A nanobody against a DUF503 protein

A lone arginine stood at one edge of an otherwise acidic site, made of helix and strand, on the DUF503 domain-containing protein from Anaerobium acetethylicum. A nanobody against this site was changed one swap at a time, and each mutant was compared with the baseline, the best design up to that point. Every structure and every effect on binding described here was computed, not measured.

Target: MVTGTAKITMYAPWVHSLKEKRMIVKSVCAKVRNKFNVSISEVEEQDTHQSIVLGLACVTGDAAFADRVIDHVLNFIEEITEAEIVDVKRELL

Starting nanobody: QVQLQESGGGLVQAGGSLRLSCAASGSTVSGNTVTWYRQAPGKQREWVATMTKSGTLKYASSVEGRFTLSRDNAKNTVYLQMNSLKPEDTAVYYCNLLVRYRHYWGQGTQVTVSS

The two are predicted to dock like this:
Amino acid sequence: MVTGTAKITMYAPWVHSLKEKRMIVKSVCAKVRNKFNVSISEVEEQDTHQSIVLGLACVTGDAAFADRVIDHVLNFIEEITEAEIVDVKRELL
Amino acid sequence: QVQLQESGGGLVQAGGSLRLSCAASGSTVSGNTVTWYRQAPGKQREWVATMTKSGTLKYASSVEGRFTLSRDNAKNTVYLQMNSLKPEDTAVYYCNLLVRYRHYWGQGTQVTVSS
């Protein structure tokens, strides 16, 4: 059993309120959950309006597959939002 | 594969300036996030500055107003201009490139600021 995790830091410099940021977070997480069998949620920086920190986890039988799932989720996030991914901290457990 | 080479470090008196360079090969600096970190002896590596893929610049509060990021796409190089240097800026400076969601690091360049 392999657990793949990623902490994803994103930047949305046009965002001027926490309400705007939270709508982006809600939309991204809902679309990711709809397309992928993964857990995703905002895990840090909940009270800042231009920084978004998402936690992502998946469970697989194979480390290489877990790594590919994380890459596919990251590619999808870049397709569905203008917020920029600026850091990814990933682990296989 | 992706490789980074930092240069431009050295010994400088307080109030002086240095320009660090991060030259990349195997990938481009334009279209990838570039981040500078530094690590002083016995301390954790700390974030200094980031240039995003779109060219948005962010600086740590401790260096804002003194350090400036720039990029030369023809030379595939990012620069960190460090002005008004203080002894507390003494550290090994590391360049990081985020390519296809993976971090690539240079070997670091030593900056020493004497009083």

Numbering runs sequentially along each chain, with no antibody scheme. The nanobody's CDR3 lay against the target's helical residues from D67 to E78 and the strand residues from V86 to R90. CDR1 touched target V86, while CDR2 reached Y11, E78, E84 and V86.

The first mutant was R102W, in CDR3. The binder's arginine had formed salt bridges with target D67 and D71 while resting against the like-charged R90. The swap was predicted to be strongly deleterious, and the model could no longer place the nanobody with confidence. Pairing with the aspartates probably mattered more than relieving any repulsion from R90.

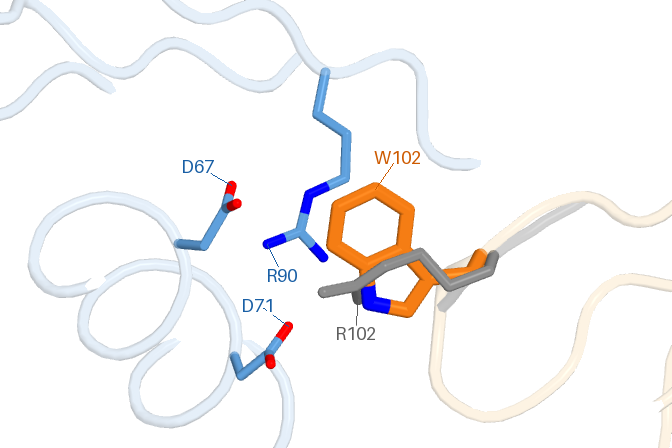
R102W beside target D67, D71 and R90, with the old side chain gray, the new one orange and target residues blue. Dashes in these pictures mark polar contacts in a single prediction; the text follows the consensus of the predictions, so the two can differ.

Next door, Y101V replaced a binder tyrosine that lay against target L74, N75, E78 and V88 and hydrogen-bonded to N75 and E78. This mutant ranked far worse and gave no reliable complex. Valine is hydrophobic, but it was presumably too short to span helix and strand, and its side chain makes no hydrogen bonds.

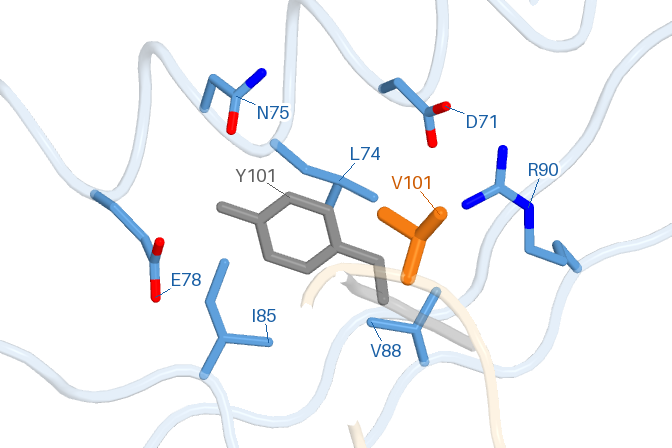
Y101V with target L74, N75, E78 and V88.

R102K put a different positive residue in place of the binder arginine that bridged target D67 and D71. By the model, it was much less likely to bind, and its position on the target was uncertain. Charge alone apparently did not suffice. Arginine's broad guanidinium group reaches farther and can engage carboxylates in ways that lysine's single amine cannot.

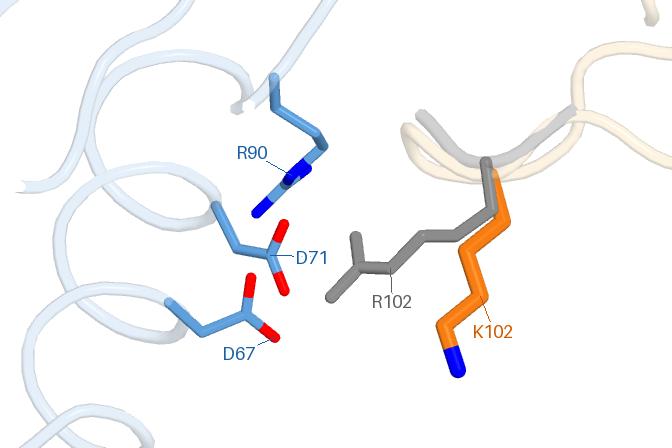
R102K with target D67, D71 and R90.

In CDR1, T33R changed a threonine that sat against target V86. The swap was expected to hurt badly, and no convincing arrangement emerged. However acidic the wider site, this residue faced a small nonpolar side chain, probably a poor neighbor for something long and charged.

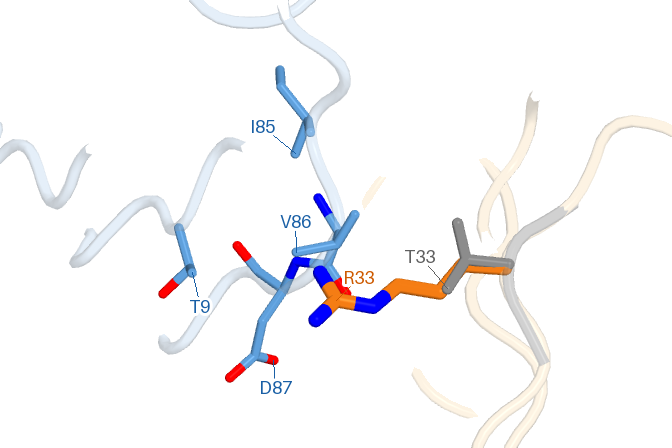
T33R near target T9, I85, V86 and D87.

T52I, in CDR2, replaced a threonine that hydrogen-bonded to target E84 and touched both E84 and V86. It was predicted to be very harmful, leaving no trustworthy model of the complex. Either the missing hydroxyl or the added bulk could have been responsible.

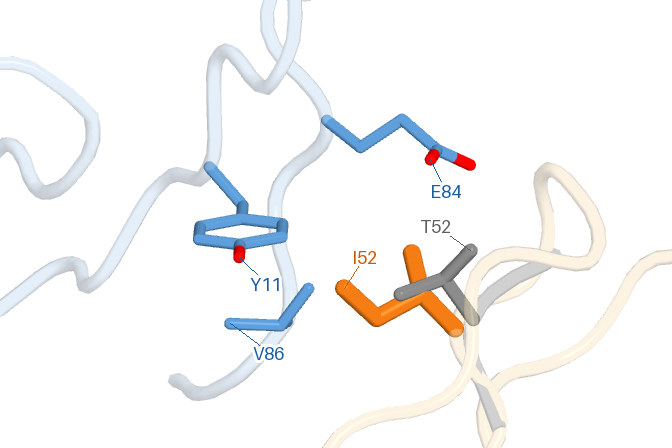
T52I with target Y11, E84 and V86.

T52A trimmed the same binder threonine, with its hydrogen bond to E84 and its contact with V86, down to a methyl group. This mutant ranked better and became the baseline. The alanine only grazed the two target residues, so new contacts of its own did not explain the gain. The hydroxyl was evidently dispensable, which pointed to bulk as isoleucine's problem. A smaller residue may have let the loop settle more comfortably against the strand.

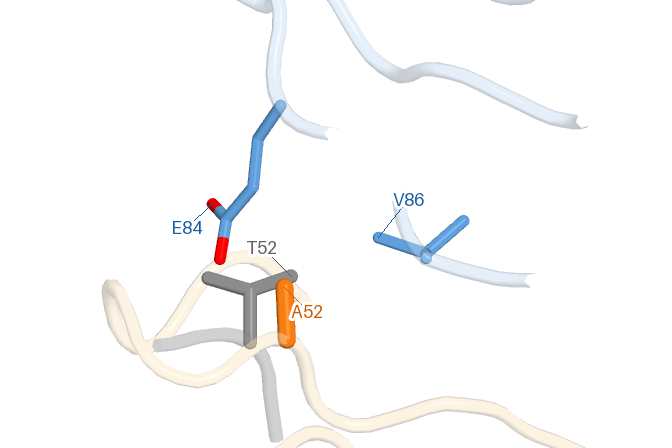
T52A with target E84 and V86.

On the T52A background, S54R changed a CDR2 serine that hydrogen-bonded to target E84 through both side chain and backbone. The swap was predicted to be neutral, and the serine stayed. Arginine kept the backbone bond, lay along E84 and donated a hydrogen bond to the backbone of target E82. It formed no salt bridge, and its new contacts seemed only to make up for the lost one.

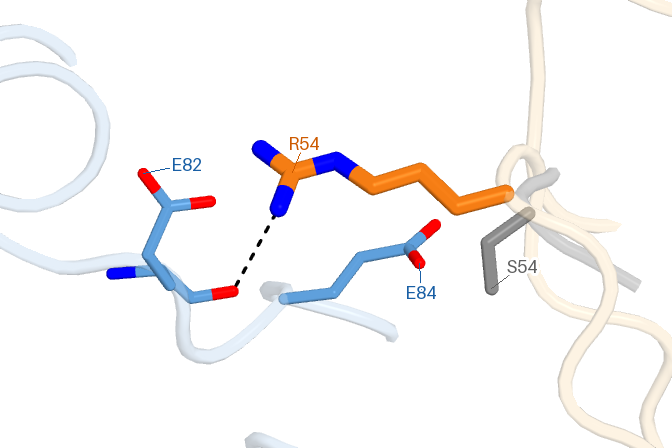
S54R with target E82 and E84.

A52N put a polar amide where the binder's alanine lightly brushed target E84 and V86. The mutant was far less likely to bind, by the model, which found no dependable placement for it. Asparagine could in principle have hydrogen-bonded to E84, but like isoleucine it is larger than threonine. Limited room was the simplest reading of all the swaps here.

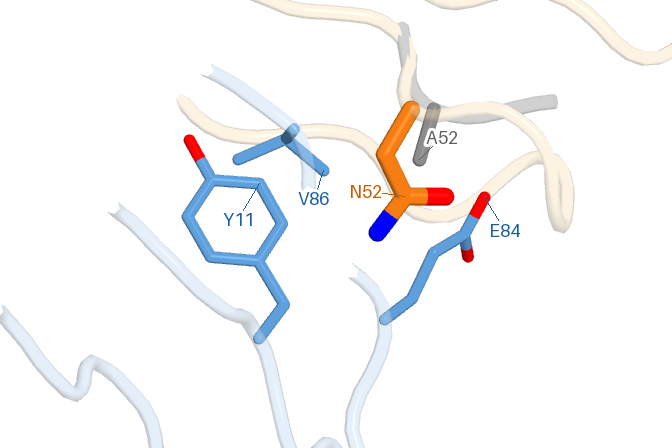
A52N with target Y11, E84 and V86.

T33S removed a single methyl group from the CDR1 threonine that touched target V86. The predicted effect was severely deleterious, with no well-defined complex. Since a much larger residue had also fared poorly, the position seemed to need a close fit, probably with that methyl supplying the nonpolar contact.

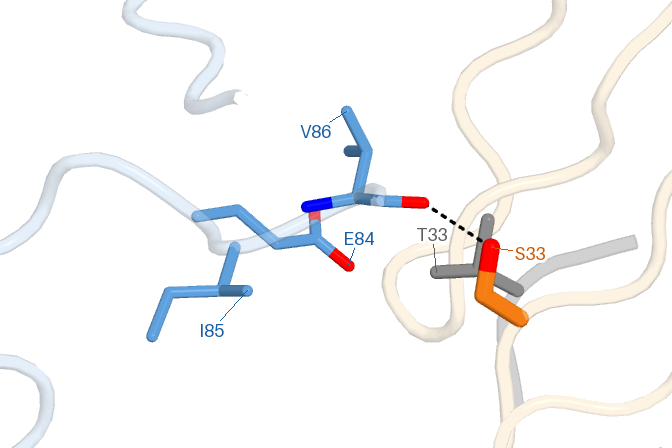
T33S with target E84, I85 and V86.

K53N changed a CDR2 lysine that, in this baseline, made a salt bridge with target E78 and a backbone hydrogen bond to E84. It ranked far worse, and the nanobody could not be positioned reliably. Asparagine retains the same backbone groups, so the likely loss was the long, positive side chain that reached E78.

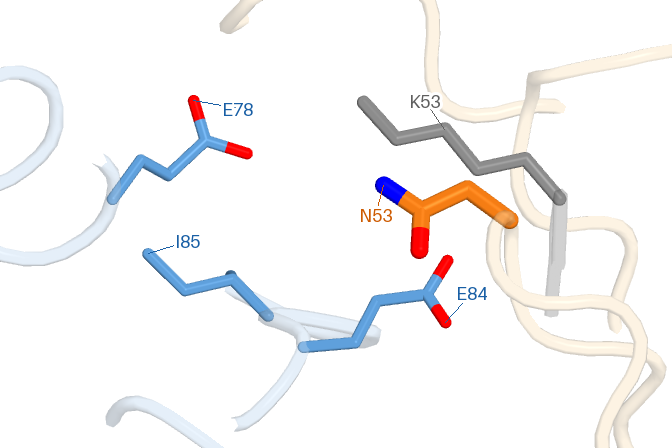
K53N with target E78, E84 and I85.

Y101R returned to the CDR3 tyrosine nestled among target L74, N75, E78 and V88. The swap was expected to hurt greatly, and it yielded no credible binding mode. Arginine had the length and a charge complementary to E78, but it was probably a poor substitute for a ring against L74 and V88.

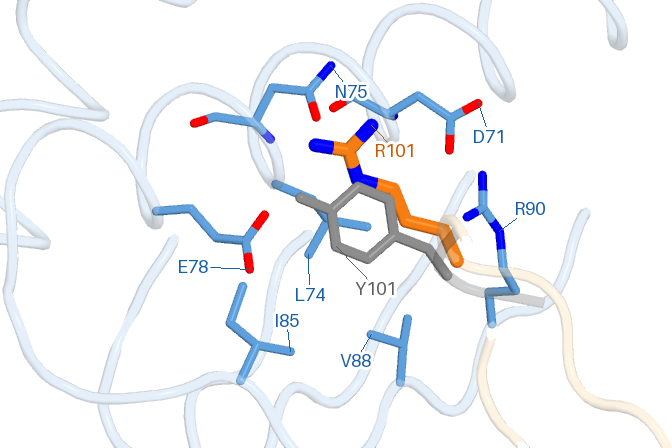
Y101R with target L74, N75, E78 and V88.

Y101P put proline in place of that tyrosine, which covered L74 and V88 and hydrogen-bonded to N75 and E78. This was predicted to be highly harmful, with the docking left unresolved. Proline's small ring has little reach, and its constrained backbone may also have distorted CDR3.

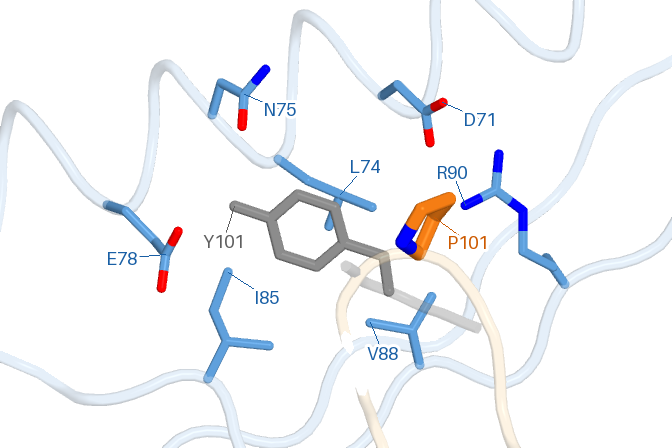
Y101P among target L74, N75, E78 and V88.

Y101W exchanged the same tyrosine, bonded to target N75 and E78, for a larger aromatic residue. The swap was predicted to be beneficial and joined T52A in the baseline. Tryptophan kept the contacts with L74, E78 and V88 and the hydrogen bond to N75, while adding contact with I85 and a backbone hydrogen bond to R90. The hydrogen bond to E78 was lost, as was the contact between binder L98 and target V86. The broad indole probably filled the space between helix and strand better, something valine, arginine and proline were ill suited to do.

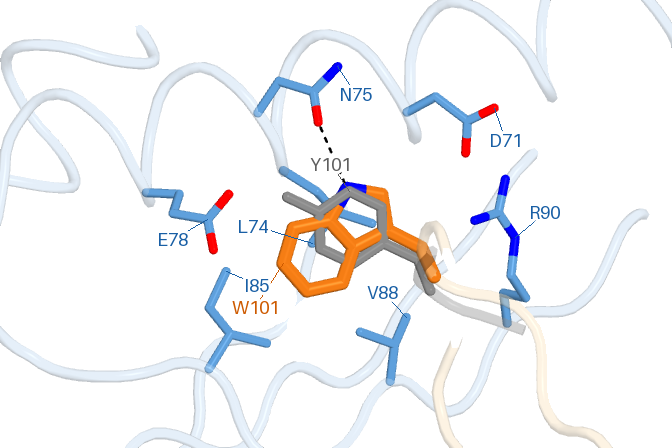
Y101W with target L74, N75, E78, I85, V88 and R90.

L98Y changed a CDR3 leucine that by then rested only against target D87. The mutant ranked far worse. The nanobody adopted a different orientation, with the tyrosine against target E78 and E84 and hydrogen-bonded to the backbone of I85. These contacts belonged to a rearranged interface, which suggested that the ring did not fit the earlier one.

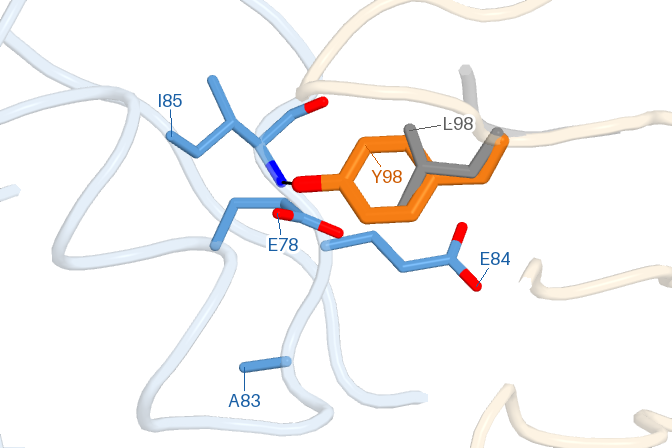
L98Y with target E78, A83, E84 and I85.

L98V instead shortened the binder leucine beside target D87. By the model, this mutant was much less likely to bind, and it had no settled position on the target. So modest a contact did not explain so large an effect. With both a larger and a smaller residue disfavored, leucine may have been helping to hold CDR3 in shape.

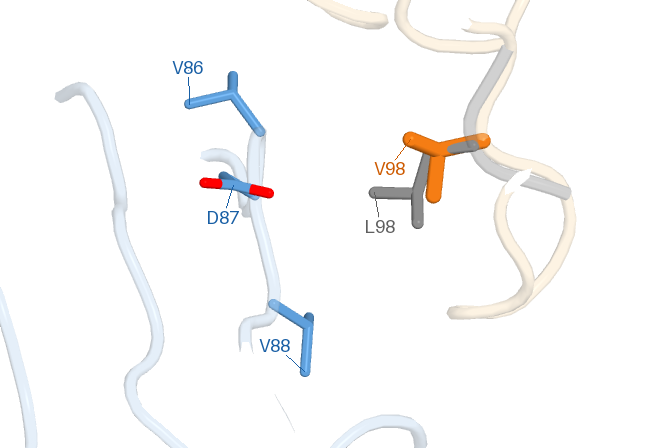
L98V with target V86, D87 and V88.

H103N replaced a CDR3 histidine that hydrogen-bonded to target D87 and to the backbone of V88. It was predicted to be harmless but no improvement, so the histidine was retained. Asparagine preserved the bond to the V88 backbone and lost the one to D87, suggesting that the latter contributed little.

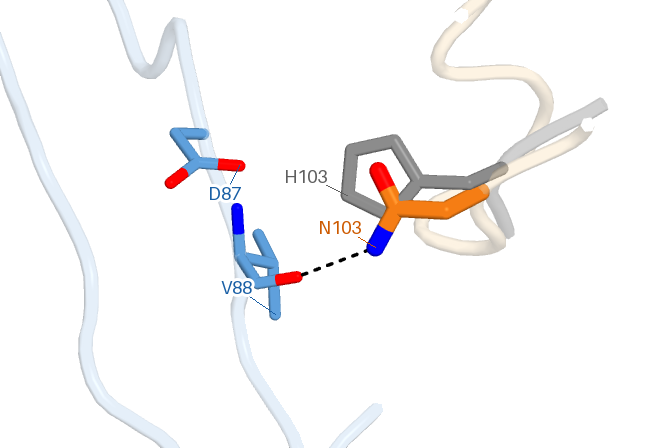
H103N with target D87 and V88.

T33V swapped the hydroxyl of the CDR1 threonine against target V86 for a methyl group. This was expected to help, and it was carried forward. The valine kept the V86 contact, binder T50 now touched V86 too, and binder K53 lost its backbone hydrogen bond to E84. Unlike serine or arginine, valine preserves threonine's branched shape, and its wholly nonpolar surface probably suited the target's valine better.

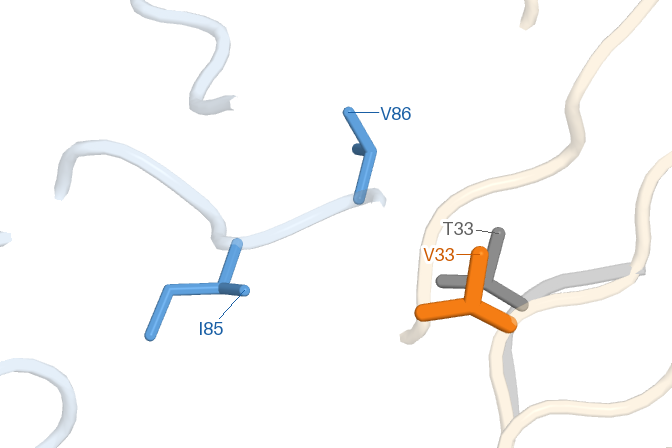
T33V with target I85 and V86.

The best design overall combined T33V, T52A and Y101W. It ranked far better than the starting nanobody, and its interface was predicted with confidence.

Final nanobody: QVQLQESGGGLVQAGGSLRLSCAASGSTVSGNVVTWYRQAPGKQREWVATMAKSGTLKYASSVEGRFTLSRDNAKNTVYLQMNSLKPEDTAVYYCNLLVRWRHYWGQGTQVTVSS

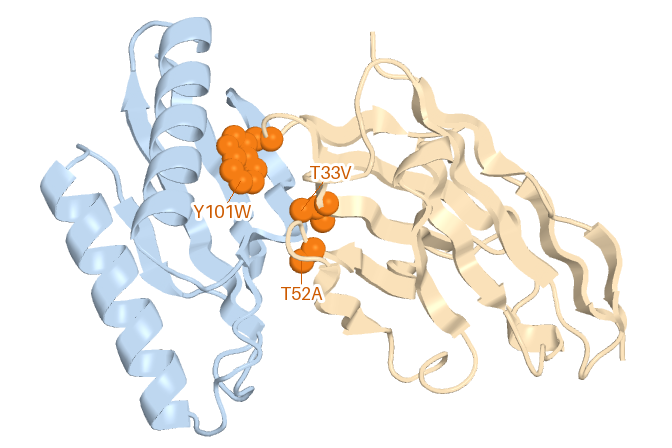
The whole final complex, with the target pale blue, the binder pale orange and the side chains that differ from the start as orange spheres.

For this target, the predictions favored nonpolar contacts of closely matched size, flanked by specific charge pairs. They called for a large aromatic residue at binder position 101, preferably tryptophan, against target L74, I85 and V88, and a compact, branched valine at 33 against V86, which binder T50 also touched. They favored a small residue at 52, lysine at 53 to pair with target E78, and arginine at 102, which in the final model bridged to D71 alone despite the nearby R90. Binder K58 lay against target Y11 but was never varied. Positions 54 and 103 each tolerated the one polar substitute tried, which kept a hydrogen bond to E84 or the V88 backbone, respectively.

The predictions argued against enlarging 52, shrinking or greatly enlarging 33, giving up the aromatic ring at 101 or the charge at 53, and replacing R102 or L98, even with similar residues. Acidic as the site was, none of the newly introduced arginines improved predicted binding.